# Nanobody mutations against a ribonuclease P protein

The target was the protein component of ribonuclease P from Betaproteobacteria: MLKTDEFSSVFSLRQQRSNVFFQVYVRPNGLDHPRVGLVVGKKVAKRAVRRNYIKRCVREWFRLNQQQLGGVDYVVRAKLAFTRAQRDEAVTALSALFAKLARCHASSSS

The starting nanobody: QVQLQESGGGLVQAGGSLRLSCAASGSTDDIYIMGWYRQAPGKEREFVAGIDFFDDIAYADSVKGRFTISRDNDTVYLQMNSLKPEDTAVYYCAAEEFGGDDDDGGIIYWGQGTQVTVSS

Here is the predicted structure of the unmutated complex.
């Protein structure tokens, strides 16, 4: 299949989960700490100040929760822009994604 | 929606060096891996080198130690040293975009290719 020649198979970027606000890709990294990449495209938020706000919210969540994340790489991609009024809804959606990922890793790795 | 522009190919003698460049333009915010493939006449296209969103790098075994991939924003470079006639091929820049909600890969964009010819 054409998809078997994709870079993703070379770099072992695998599992994803998503909801209306976020998509998260994961892979084991072999380190003793997580790495997080953040993607907020112009099609999601045209103005840089809006994109930077979304990135700051995700970074703050990661900072507060990173001890739970382990030696895994995460790429967090925003799917929908949010304002201060929607911040709690978006952060709750982010937390729910990571809780799902934590349960999947725990049950499938054994 | 992503355009890839390669440059830097040409004719070089064995043992020589070339540096390829690939500039991505358009809707590049969702690209998470860029790199190089090559295709020699009568052969299948093969992976050469790639660099991902975290700057992790992979090389084909045949080029390890001779080629170096690097990235500056949306531009990717391939430094090719100690070139051999077997490296003669069309070199294609490729970029992979994050996929949708399924677990399949994303869309792959291809450049037009740049010819590298290594004479003996």

The site covered a helix bearing target Phe7 and Val10, the following loop with Phe11 and Leu13, and a sheet carrying Tyr25, Gly37, Val39 and Val75. Arginines and lysines bordered these surfaces. Residues are numbered sequentially along each chain, without an antibody numbering scheme.

All structures and binding effects described here were computed, and none was measured in an experiment.

## Round 1: I108Q

I108Q in CDR3 left predicted affinity about the same, and the starting sequence remained the working design. Binder Ile108 had no steady target contact, and the glutamine variant could not be placed reliably.

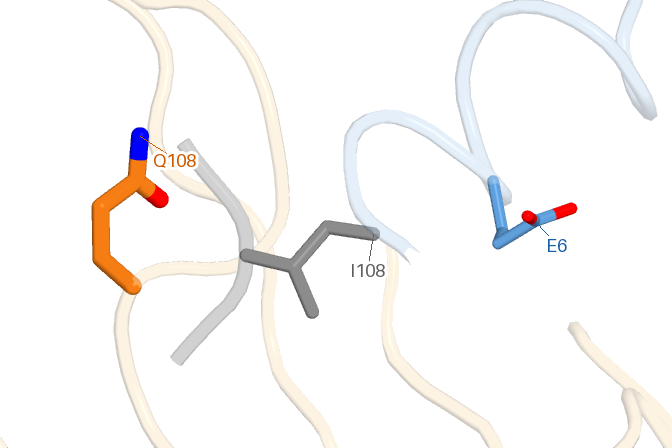
I108Q near target Glu6, with the old side chain in gray, the new one in orange and the target in blue. Dashes in these pictures mark polar contacts in a single prediction; the description keeps to bonds found in a majority of the models.

## Round 2: F54D

With F54D in CDR2, computed binding went down, and the mutation was dropped. Binder Phe54 had lain against target Arg35, Val36, Gly37, Asp73 and Val75. The variant's pose was uncertain, but aspartate presumably gave up that packing and brought negative charge near target Asp73.

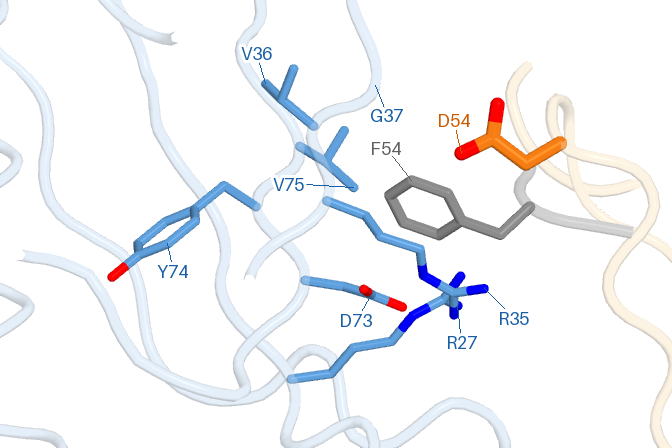
F54D with target Arg35, Gly37, Asp73 and Val75.

## Round 3: G50R and G100E

The pair G50R and G100E ranked lower and was discarded. Binder Gly50 had grazed target Phe7 and Phe11, while binder Gly100 had made a backbone hydrogen bond to target Gln23. Either larger side chain may have crowded the interface, but no dependable pose emerged.

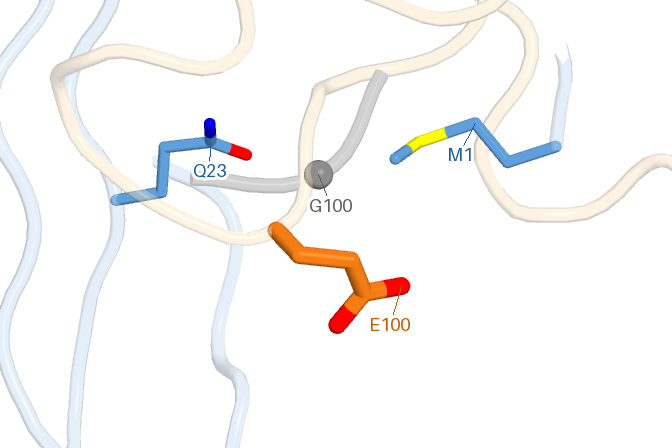
G100E with target Met1 and Gln23.

## Round 4: F54L and F98A

Combining F54L with F98A decreased predicted affinity, so neither was kept. Besides shrinking binder Phe54, this removed the CDR3 ring that had rested on target Tyr25, Val39, Val75 and Arg77. Lost packing was a plausible cause, although the pose was unresolved and the two effects could not be separated.

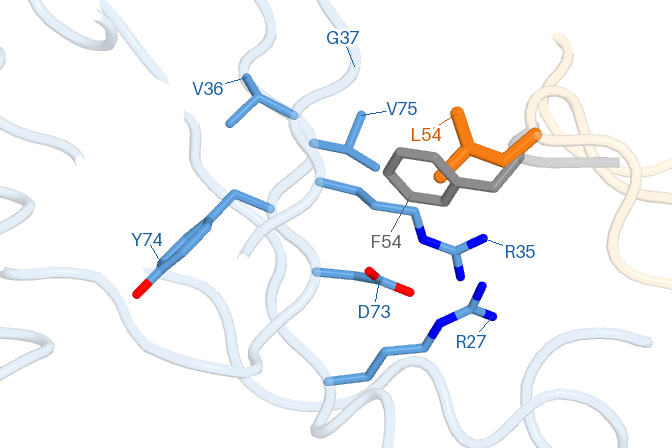
F54L, laid onto the earlier design's pose, with target Arg35, Gly37 and Val75.

## Round 5: Y32F and F54V

The variant with Y32F and F54V was expected to be a weaker binder and was set aside. Binder Tyr32, which had leaned on target Leu13, lost only its hydroxyl, whereas position 54 lost its ring. The latter seemed the likelier cost, though both changed together and the pose was unreliable.

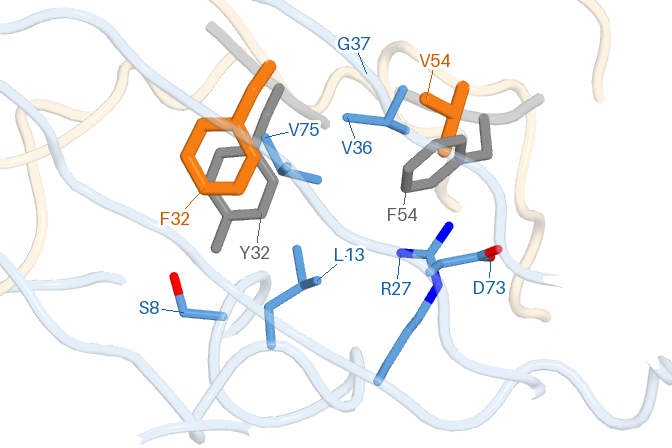
F54V and Y32F with target Leu13, Gly37 and Val75.

## Round 6: A94G

A94G in CDR3 ranked higher and became the working design. Binder Ala94 had packed against target Phe7, which glycine only brushed. The contacts did not explain the gain, though removing the methyl group may have eased a tight fit.

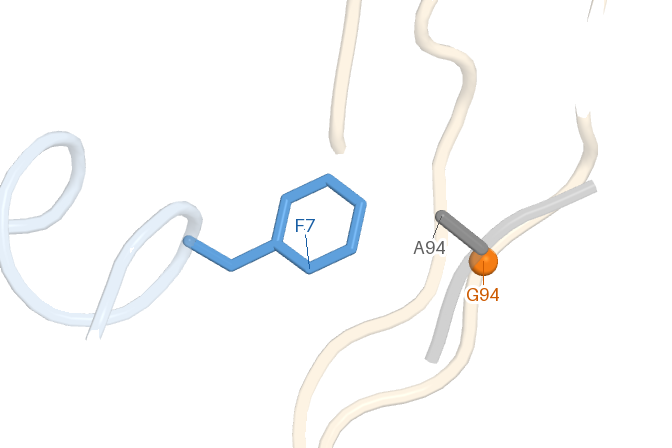
A94G with target Phe7.

## Round 7: Y32D

Predicted affinity increased with Y32D in CDR1, which was carried forward. The binder traded tyrosine's packing on target Leu13 for a salt bridge to target Arg14, a pairing that probably suited this basic edge of the site.

Nearby, binder Phe53 gained contact with target Val75. Binder Asp56 lost its salt bridge to target Arg27, and binder Phe98 lost contact with target Val39.

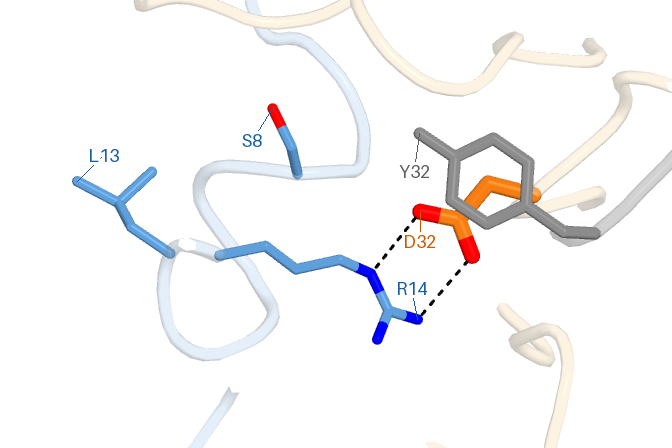
Y32D with target Leu13 and Arg14.

## Round 8: D101E

D101E in CDR3 raised computed binding and joined the working design. Glutamate kept the hydrogen bond to target Ser18 and the salt bridge to target Lys79. It added packing on Ser18 but lost a backbone hydrogen bond to target Gln16. The longer reach may have helped, as may a salt bridge regained between binder Asp30 and target Lys43.

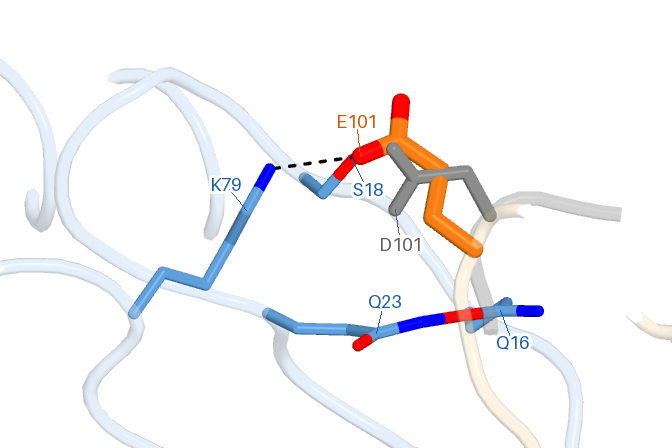
D101E with target Gln16, Ser18 and Lys79.

## Round 9: G100L

G100L ranked far lower and was rejected. Binder Gly100 had by then only skimmed target Gln16 and Gln23, and the leucine variant had no trustworthy pose. Together with round 3, this suggested that the loop needed glycine's small size or backbone freedom.

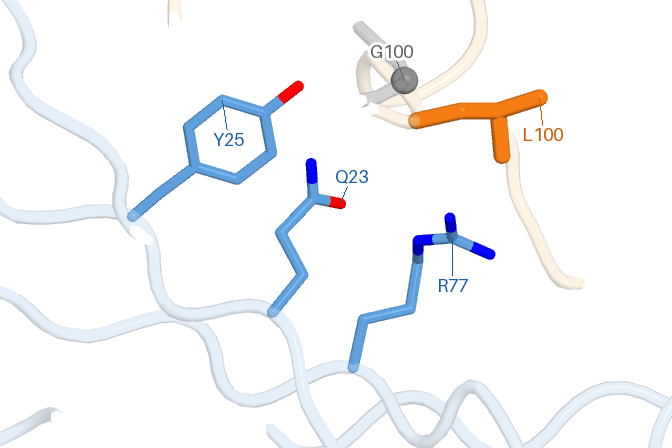
G100L with target Gln23, Tyr25 and Arg77.

## Round 10: F54W

F54W sharply decreased predicted affinity, so phenylalanine stayed. Tryptophan retained all of its predecessor's partners and also reached target Arg27, while binder Phe98 exchanged contact with target Arg14 for Arg77. These contacts did not account for so large a loss. Since every smaller replacement had also appeared in a lower-ranked variant, the patch may have fitted a ring of phenylalanine's size best.

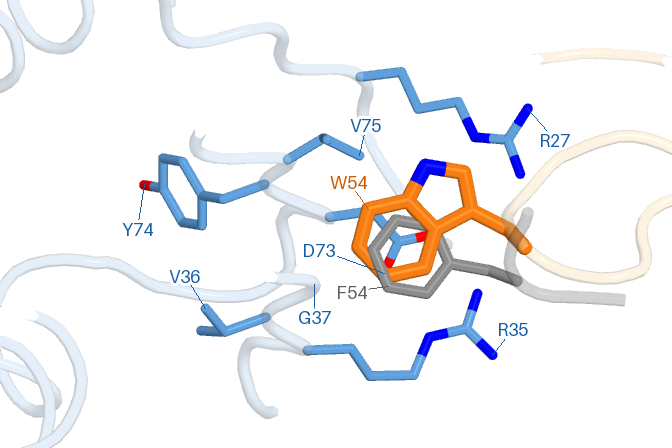
F54W with target Arg27, Arg35, Gly37 and Val75.

## Round 11: D32W

Computed binding fell steeply with D32W, which was not adopted. Tryptophan packed against target Leu13, Tyr25 and Val75 but gave up the salt bridge to target Arg14. Binder Phe53 lost contact with target Val75, and binder Phe98 again switched from target Arg14 to Arg77. The bulky ring seemed to compete with its neighbours for the same surface.

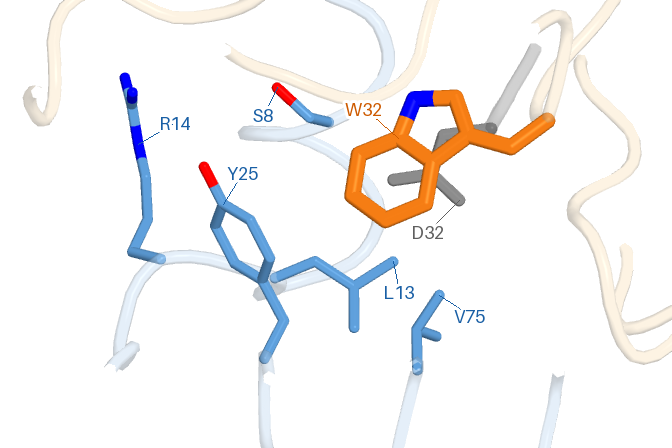
D32W with target Leu13, Arg14, Tyr25 and Val75.

## Round 12: G99P

The G99P variant was expected to be a stronger binder and became the working design. Proline preserved the glycine's backbone hydrogen bond to target Tyr25 and added packing against that residue. Its ring may also have held CDR3 in a shape suited to the site.

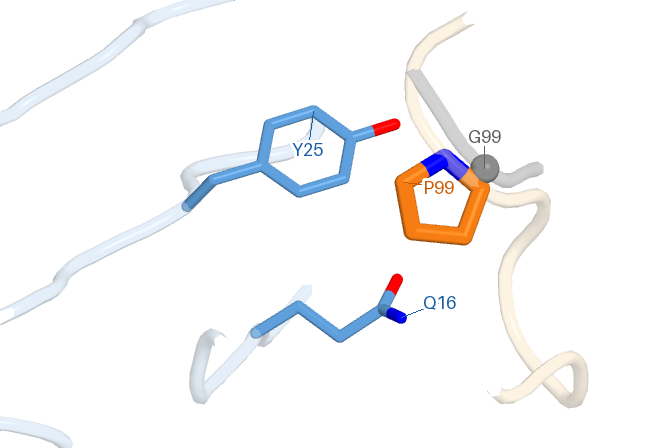
G99P with target Gln16 and Tyr25.

## Round 13: G35F and E101D

Together, G35F and E101D increased predicted affinity, and both were kept. Binder Gly35 had scarcely reached target Phe7, whereas phenylalanine packed against it. The restored binder Asp101 kept the bonds to target Ser18 and Lys79, replacing glutamate's packing on Ser18 with a hydrogen bond to target Gln23.

Neighbouring contacts shifted too. Binder Tyr37 left target Phe7 to pack on Leu2 and hydrogen-bond to its backbone. Binder Phe47 exchanged target Val10 for Glu6, and binder Ile33 lost target Ser8. The new aromatic pairing was a plausible source of the gain, but no variant isolated it.

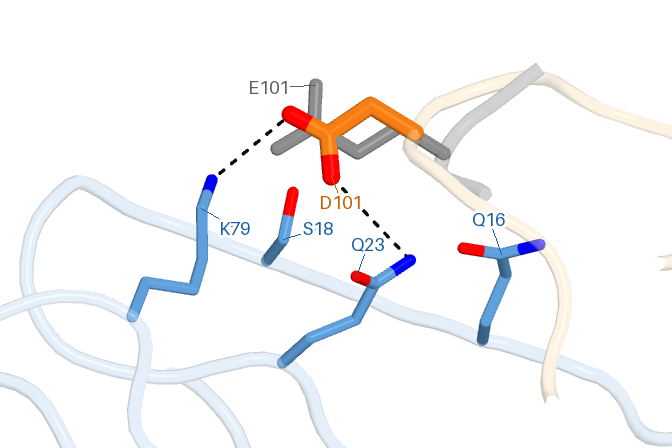
E101D with target Ser18, Gln23 and Lys79.

## Round 14: I57E

I57E in CDR2 ranked lower and was dropped. Isoleucine had lightly touched target Val10 and Phe11, and glutamate kept only the faint contact with Phe11. The added charge found no partner and was probably ill suited to these nonpolar neighbours.

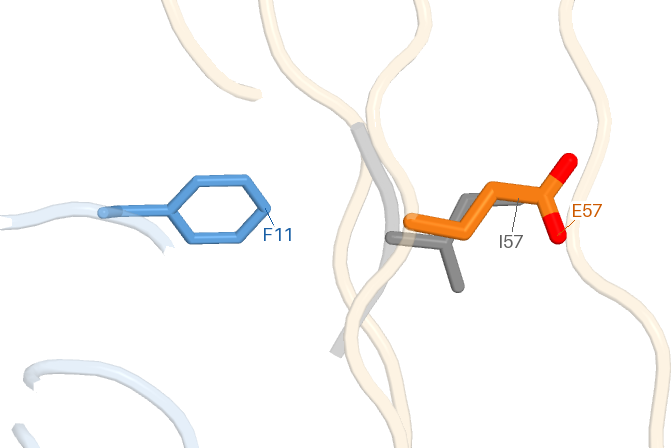
I57E with target Phe11.

## Round 15: D32Y and F53E

With D32Y and F53E, the nanobody was expected to be a much weaker binder, and the working design stood. The pair removed both the acid that bridged to target Arg14 and the ring covering target Gly37, Val39 and Val75. No clear pose was found, but placing a charge on that hydrophobic patch may have compounded the lost salt bridge.

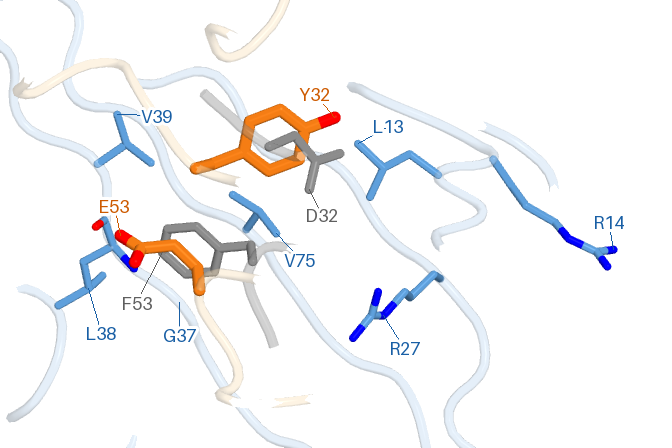
F53E and D32Y with target Arg14, Gly37, Val39 and Val75.

## Round 16: D32Y and I57T

Computed binding went down with D32Y and I57T, and neither was retained. Threonine, like isoleucine, only grazed target Val10 and Phe11. Tyrosine packed on target Phe11 and Leu13 and hydrogen-bonded to Arg27 and the Phe11 backbone.

However, target Arg14 lost its salt bridges to binder positions 32 and 52, and the neighbouring contact changes of round 7 reversed. That earlier round pointed to the tyrosine as a cost, although threonine could have contributed.

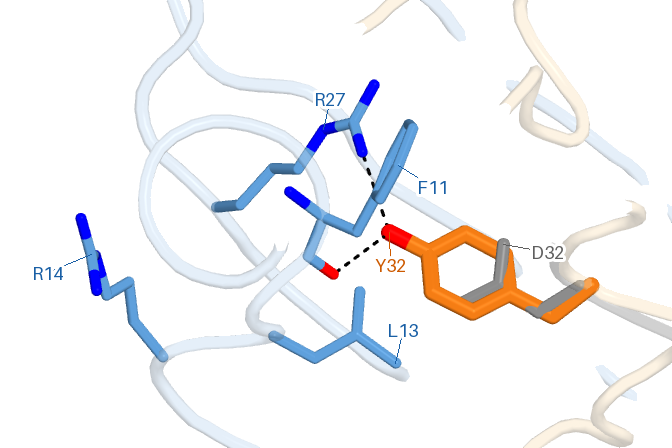
D32Y with target Phe11, Leu13, Arg14 and Arg27.

## The final design

The best design came from round 13: QVQLQESGGGLVQAGGSLRLSCAASGSTDDIDIMFWYRQAPGKEREFVAGIDFFDDIAYADSVKGRFTISRDNDTVYLQMNSLKPEDTAVYYCGAEEFPGDDDDGGIIYWGQGTQVTVSS

It differed from the start by Y32D, G35F, A94G and G99P, with position 101 back at aspartate. It ranked far higher than the starting nanobody, and its interface was predicted with confidence.

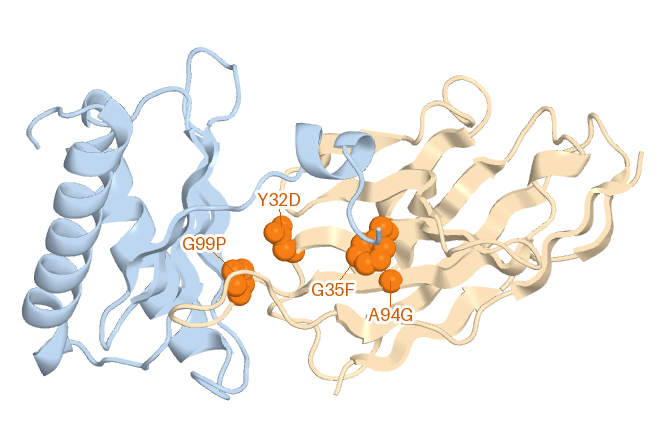
The final complex, with the target in pale blue, the binder in pale orange and the side chains that differ from the start as orange spheres.

## What the predictions favor

On the target's sheet, the predictions favored phenylalanine at binder positions 53, 54 and 98, covering Tyr25, Gly37, Val39 and Val75 between them. Only position 54 was tested alone. Around target Phe7 and Phe11, they favored hydrophobic binder residues, including Ile33, Phe35 and Phe47, with glycine at 94.

At the basic rim, the favored design used acids with specific partners. Binder Asp32 paired with target Arg14, Asp52 with Arg14 and Arg27, and Asp56 with Arg35. Either acid at binder position 101 reached target Lys79. In the same loop, the models preferred proline at 99 against target Tyr25 and glycine at 100.

The predictions argued against tryptophan at binder positions 32 and 54, a bulky side chain at 100, and acids on the nonpolar surfaces facing 54, 57 and probably 53. Additional contacts did not ensure better computed binding when they came at the expense of existing packing or salt bridges.